The starting design is an 89-residue minibinder set against a DinB family protein from Cytophagia. The structures and outcomes described here all come from computational predictions of the interface, and none has been measured.

Target sequence: MKTDVQKIIDIVSHTYEKNAWHGPAVKEMLAKLKPEHATLRVGNSHSVEELIRHMAAWRNYVIKKLQGDEHFELSDEDNFPTQKNWNEAIRLLEESQLILIETLQQTPDDLLWQKVPGRPFKYFTMLHGIIHHDVYHIGQIMLIMKGYGLA

Starting binder: GDDDDFDEDFEEYLRAEIKSAIRLLKKYGANTDELEEFLENLSGDSDFEFDMFYVLEIVFEALSEKEDVDFDDTFYELLSGAFEAFFNN

The predicted pose of the binder on its target:
């Protein structure tokens, strides 16, 4: 019988790797992208690369909270990093996924039912929330691509 | 950032998610008052990521009182409904 942490690992892994029920998984979206797409945006919104870096940043927030850093916060600059290095952005997202899974593998099941310090939600909720966050930004990136006739 | 913190499109997604969540709670006979109040008071003055997490907290708490609810299936249902409401319509 799987623990609740293991069930979350399965969902986070599935929605990242392939064949997500909602549409493309994160890796399937990334496979449709090329370095020349990095600067694409709609209006004044964030670019494709900024959104990828933002997804990694929020995984890092979750990792820090799982590791017990009660005071860690994302600064405005770290929320949507503006560095321009496509391969680095992809690598950081992939690394943040691996570290998230490794961190979850070391997470006691009891932690899930505690509130995240200073927040009105439990760790269980935040871990499902990061999946929702991915789904939104996948949709956002695909909509940008569609607007340029590339998807 | 400012607009700052967030695209107006993310606020619209969050509103769609809350409406989808209200329909889900009604389907299971769960209380919707807290989500309805949150939707009416949503102003964009807070971080939308934390608002998204808090919406899920309200949903999970409301559904935890229902004995015949499968949490995995309802999470997938919520996620699909919010995505379809915003991106596919």
């Amino acid at each position: 019988m799987k623990t609740d942490v293991q069930k979350i690992i399965d969902i986070v892994s599935h929605t990242y790797e392939k064949n997500a029920w909602h549409g493309p998984a994160v890796k399937e979206m990334l496979a449709k992208l090329k370095p020349e797409h990095a600067t694409l945006r709609v209006g004044n919104s964030h670019s494709v690369e900024e959104l990828i870096r933002h997804m990694a940043a929020w995984r890092n927030y979750v990792i820090k909270k799982l590791q017990g850093d009660e005071h860690f916060e994302l600064s405005d600059e770290d929320n949507f990093p503006t560095q321009k290095n496509w391969n680095e952005a992809i690598r950081l997202l992939e690394e943040s996924q691996l570290i998230l899974i490794e961190t979850l593998q070391q997470t006691p099941d009891d932690l899930l039912w505690q509130k995240v310090p200073g927040r009105p939600f439990k760790y269980f909720t935040m871990l499902h929330g990061i999946i929702h966050h991915d789904v939104y930004h996948i949709g956002q990136i695909m909509l940008i691509m569609k607007g340029y006739g590339l998807a | 950032g400012d607009d700052d913190d967030f695209d107006e499109d993310f606020e619209e997604y969050l509103r769609a998610e809350i409406k989808s969540a209200i329909r889900l709670l009604k389907k299971y006979g769960a209380n919707t008052d807290e989500l309805e109040e949150f939707l009416e008071n949503l102003s964009g003055d807070s971080d939308f990521e934390f608002d998204m997490f808090y919406v899920l907290e309200i949903v999970f708490e409301a559904l935890s009182e229902k004995e015949d609810v499968d949490f995995d299936d309802t999470f997938y249902e919520l996620l699909s409904g919010a995505f379809e409401a915003f991106f596919n319509n």

The binder's helix 3 lies across the target's W58, Y61 and the stretch from R119 to H133. Helix 4 covers the target's W21 and the helical face from H128 to Q140, while helix 1 reaches its H132 and Y136. Each candidate alters the running best, initially this design, and is compared with it.

## Candidate 1: positions 9 and 79

D9→F + L79→I is predicted to improve binding. In helix 1, the new phenylalanine only grazes the target's Y136, as the aspartate did. In helix 4, isoleucine meets the same target residues as leucine: W21, H132 and V135. These contacts don't explain the gain or divide the credit. Both changes enter the running best.

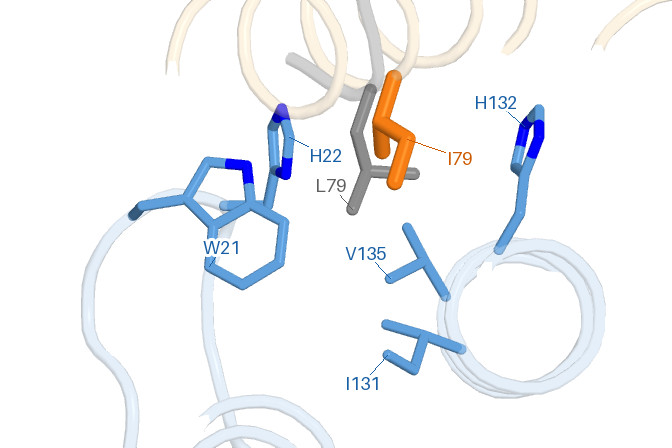
L79→I beside the target's W21, H132 and V135, with the old side chain gray, the new one orange and target residues blue. The close-ups each come from a single predicted structure, whose polar contacts are dashed; a bond that most other predictions lack is treated as absent in the text.

## Candidate 2: positions 56 and 57

L56→Y + E57→N comes out far behind in the prediction. Both sit in helix 3. Tyrosine keeps leucine's contacts with the target's T125 and H128, but the binder's nearby F60 loses H128. Asparagine still hydrogen-bonds to the target's T125 and backbone, yet being neutral, it cannot keep glutamate's salt bridge to K122. Lost charge pairing and crowding are both plausible causes.

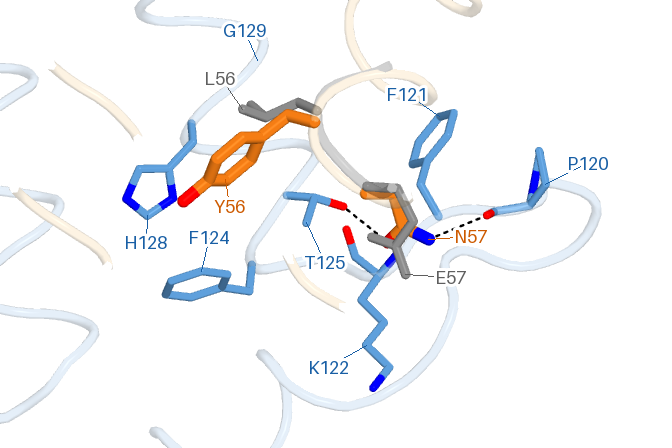
L56→Y + E57→N near the target's K122, T125 and H128.

## Candidate 3: positions 4 and 9

With D4→Y + F9→M, predicted affinity decreases sharply. Loop position 4, previously without a steady partner, now meets the target's V42, and methionine 9 rests on L143 instead of grazing Y136. Meanwhile the binder's Y13 loses its hydrogen bond and packing with H132, and its L56 leaves H128. The new peripheral contacts may come at the expense of central ones.

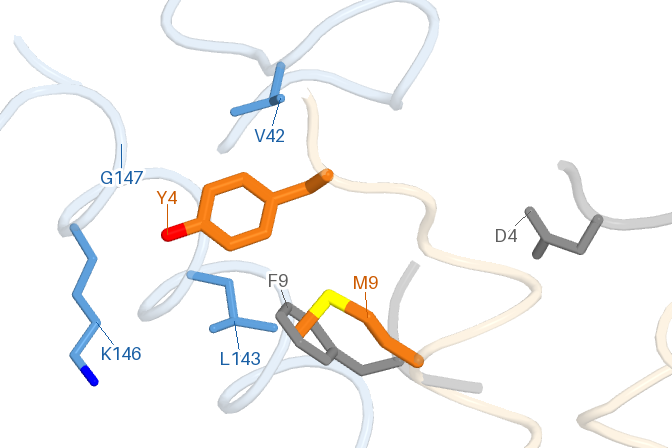
D4→Y + F9→M near the target's V42 and L143, with the old binder laid onto the new pose.

## Candidate 4: positions 10 and 75

The calculation disfavors F10→E + F75→I. In helix 1, glutamate lies against the target's Y136 as phenylalanine did. In helix 4, the smaller isoleucine keeps the target's H128 but no longer reaches I131, and the binder's F87 loses Q140. Thinner packing along helix 4 may be the cost.

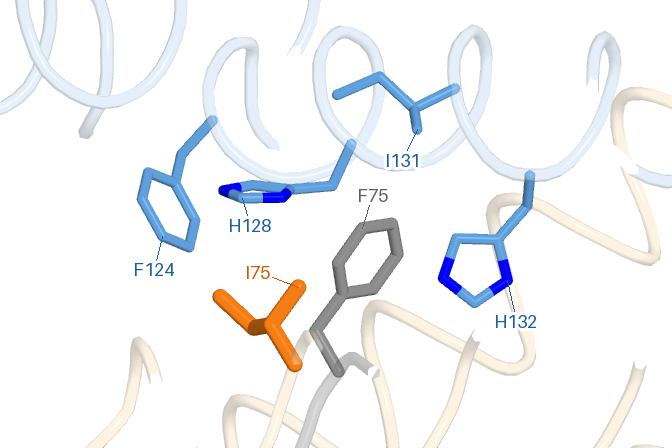
F75→I beside the target's H128 and I131.

## Candidate 5: positions 50 and 75

F50→Y + F75→W is predicted to diminish binding greatly. Tyrosine keeps helix 3's contacts with the target's W58, Y61, R119 and F121, adding hydrogen bonds to E73 and R119. Tryptophan keeps H128 and I131, hydrogen-bonds to H128 and extends to I11 and W21. The richer contacts don't explain the loss, though extra bulk or a partly buried hydroxyl could carry a penalty.

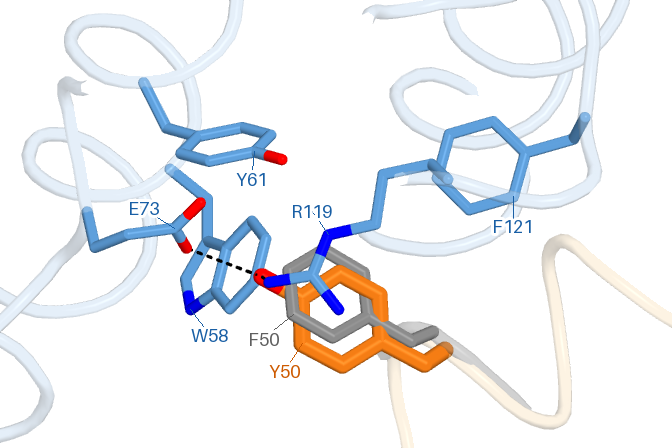
F50→Y among the target's W58, Y61, E73, R119 and F121.

## Candidate 6: positions 53 and 79

F53→R + I79→V is strongly disfavored by the calculation. No reliable pose emerges, so the new contacts are unknown. The binder's F53 had nestled among the target's W58, F121, M126 and G129, a largely nonpolar site where burying arginine's charge would probably be costly. Valine also shortens the side chain that met W21, H132 and V135.

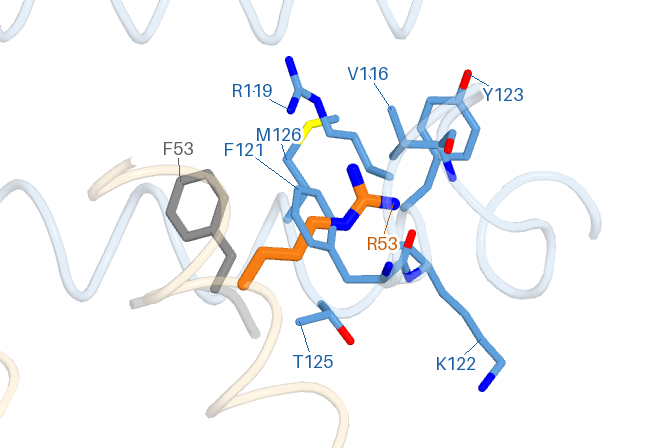
F53→R near the target's R119, F121 and M126, with the variant laid onto the earlier design's pose.

## Candidate 7: positions 10 and 83

F10→E + F83→Y comes out ahead in the prediction. Glutamate again keeps position 10's contact with the target's Y136. In helix 4, tyrosine retains V135 and G139 and reaches the target's loop residue H22, while the binder's F53 picks up I130. The longer ring may suit this more polar edge, although neither change is tested alone. Since F10→E appears here too, suspicion for candidate 4 shifts toward F75→I. Both changes join the running best.

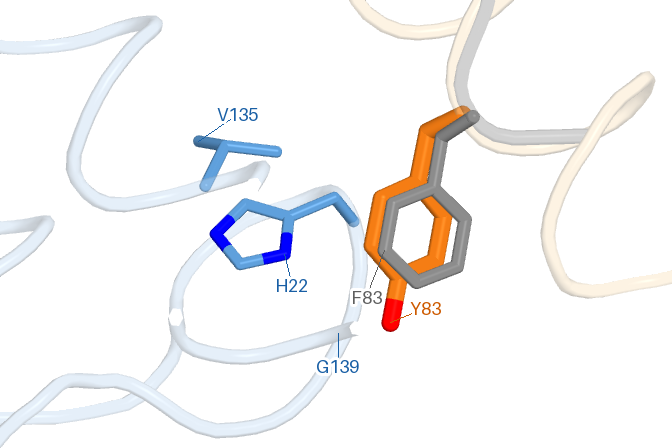
F83→Y against the target's H22, V135 and G139.

## Candidate 8: positions 56 and 79

Predicted affinity decreases steeply with L56→F + I79→L. Phenylalanine spreads from the target's H128 to G129 and H132, and the restored leucine adds V135 to W21 and H132. Contacts alone don't account for the drop. As in candidate 2, a ring at 56 may be too bulky against the target's helix, but the reversal at 79 could also contribute.

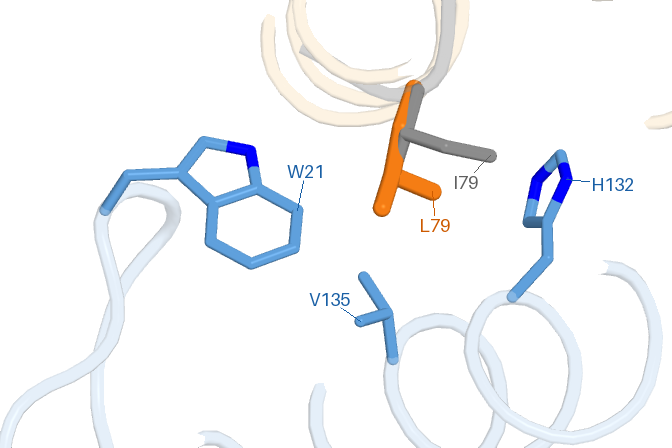
I79→L beside the target's W21, H132 and V135.

## Candidate 9: positions 53 and 75

F53→M + F75→I is predicted to impair binding severely. Methionine holds the target's F121, M126 and G129 but lets go of I130, and isoleucine again falls short of I131. The binder's M52 also loses H133. Removing both rings plausibly leaves this hydrophobic stretch poorly covered.

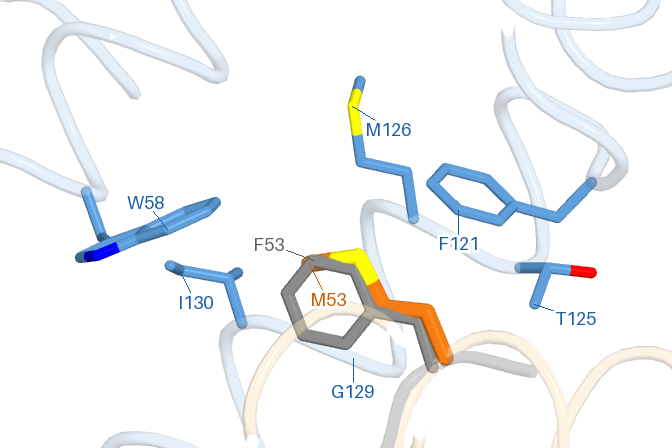
F53→M among the target's F121, M126, G129 and I130.

## Candidate 10: positions 71 and 73

F71→K + D73→E falls far behind in the prediction. Neither helix 4 position had a steady target contact, and the variant has no trustworthy pose, so contacts offer no explanation. Perhaps F71 supports the binder's own fold in a way that charged lysine cannot.

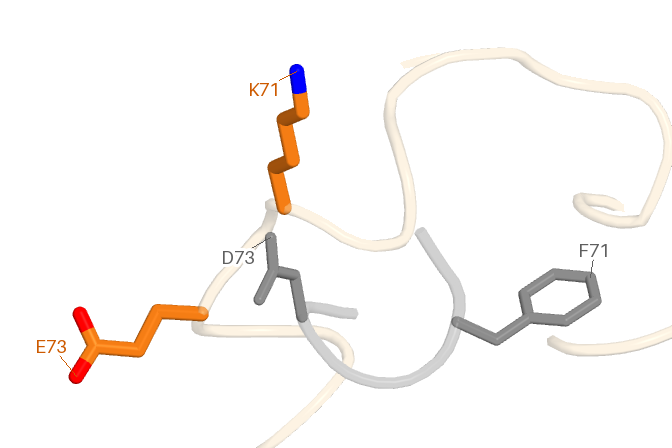
F71→K + D73→E laid onto the earlier design's pose, with no target residue close enough to be drawn.

## Candidate 11: positions 53 and 87

F53→M + F87→M leaves predicted binding about the same. Methionine 53 again loses the target's I130. In helix 4, methionine 87 keeps G139 and trades Y136 and Q140 for L143, while the binder's F86 takes up Y136, G139 and L143, possibly compensating. Methionine at 53 can apparently be tolerated, which points toward F75→I, or the pairing, in candidate 9. The running best stays.

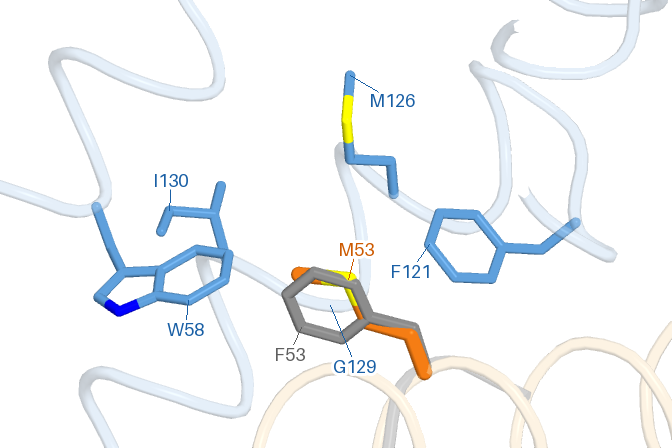
F53→M near the target's W58, F121, M126 and I130.

## Candidate 12: positions 3 and 60

D3→G + F60→A is predicted to diminish binding. Loop position 3 goes from brushing the target's D76 to a backbone hydrogen bond with its N79. In helix 3, alanine is too short to keep phenylalanine's hold on F124, T125 and H128. The binder's Y13 and E17 also lose contacts with H132, and gains elsewhere apparently fail to make up the difference.

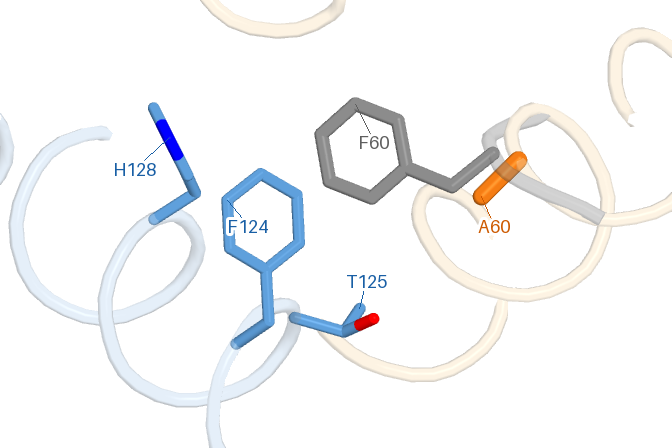
F60→A opposite the target's F124, T125 and H128.

## Candidate 13: positions 57 and 87

The calculation strongly disfavors E57→K + F87→Y. Tyrosine keeps position 87's packing, reaches the target's L143 and hydrogen-bonds to the backbone of Y136 and Q140. Lysine 57 rests on P120 and F121 but loses glutamate's hydrogen bonds and its salt bridge to the target's K122, as the binder's E61 loses its own bridge. Placing a positive charge near K122 is the likelier problem.

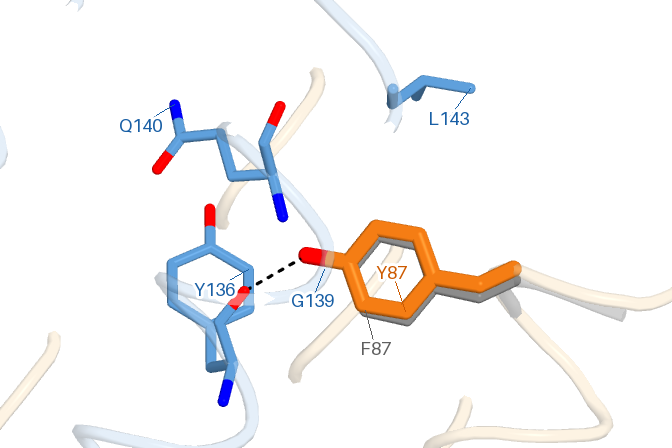
F87→Y beside the target's Y136, G139, Q140 and L143.

## Candidate 14: positions 49 and 57

With E49→M + E57→Y, predicted affinity decreases greatly. In helix 3, methionine still lies against the target's W58 and H133 but drops the hydrogen bond to its H54. Tyrosine keeps only F121, giving up the links to K122 and T125. Both changes sacrifice polar bonds, which nonpolar packing seems unable to replace.

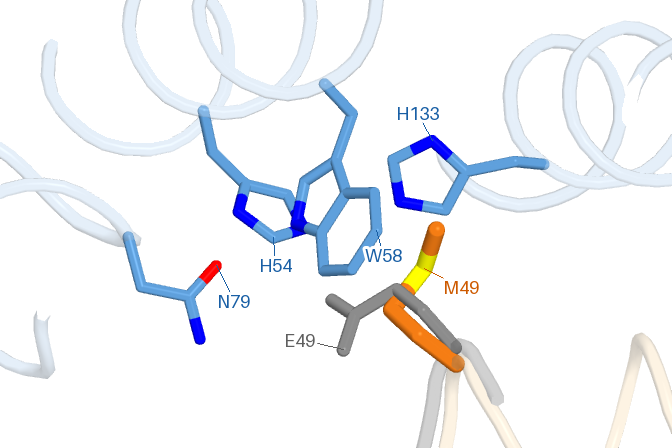
E49→M near the target's H54, W58 and H133.

## Candidate 15: positions 9 and 75

F9→N + F75→L comes out behind in the prediction. In the running best, F9 now lies on the target's Y136 and L143, whereas the small, polar asparagine only skims Y136. Leucine 75 keeps H128 but exchanges I131 for W21, and the binder's F53 loses I130. Either missing ring could explain the decline.

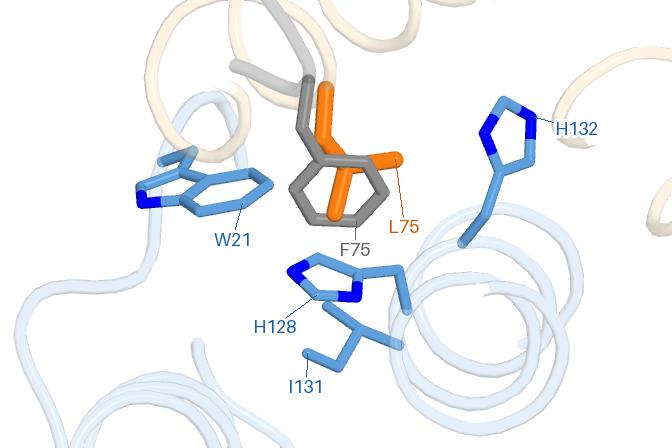
F75→L among the target's W21, H128 and I131.

## Candidate 16: positions 72 and 75

D72→E + F75→Y is predicted to impair binding. Glutamate loses aspartate's faint contacts with the target's K7, I11 and H128. Tyrosine stays on H128 and hydrogen-bonds to its backbone but leaves I131, and the binder's F53 again loses I130. The hydroxyl may pull the ring away from its nonpolar partner.

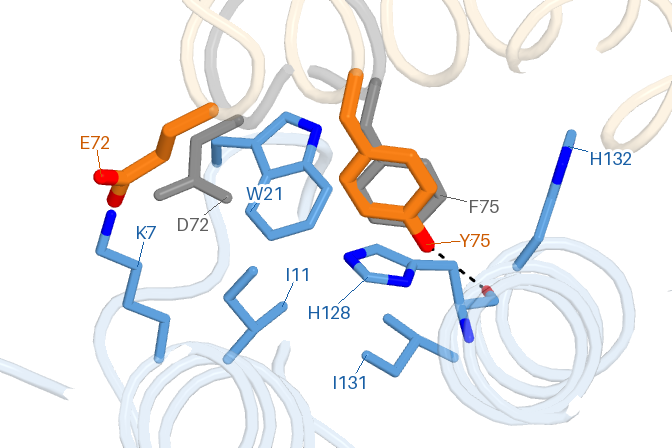
D72→E + F75→Y near the target's K7, I11, H128 and I131.

## What the target wants

The overall best is candidate 7, which carries D9→F + F10→E + L79→I + F83→Y. Its interface is confidently modelled, and it comes out far ahead of the start in the prediction.

Final binder: GDDDDFDEFEEEYLRAEIKSAIRLLKKYGANTDELEEFLENLSGDSDFEFDMFYVLEIVFEALSEKEDVDFDDTFYELISGAYEAFFNN

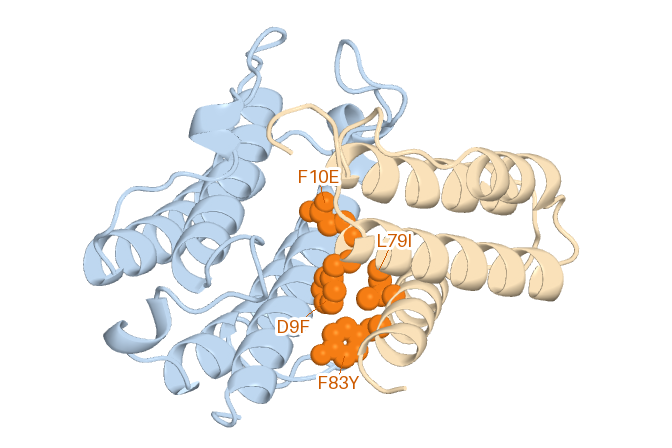
The whole final complex, with the target pale blue, the binder pale orange and side chains that differ from the start as orange spheres.

Because changes came in pairs, preferences at single positions remain inferences. On helix 3, the predictions favor nonpolar side chains: F50 against the target's W58 and Y61, F53 (or possibly methionine) against F121 and M126, a compact L56 against H128, and F60 over F124 and T125. They also favor the binder's E57 for its salt bridge to the target's K122, and more tentatively E49 for its hydrogen bond to H54.

On helix 4, the calculation prefers F75 across the target's H128 and I131, since every candidate replacing it falls behind. It also favors I79 by W21 and Y83 by H22, while position 87 appears to accept phenylalanine or methionine. On helix 1, it favors F9 against the target's Y136, accepts E10, and prefers designs that keep Y13 on H132.

The predictions argue against charge at binder positions 53 and 71, rings at 56, alanine at 60 and losing the acid at 57. They also warn against trusting extra contacts alone, as several candidates add packing or hydrogen bonds and still lose predicted affinity.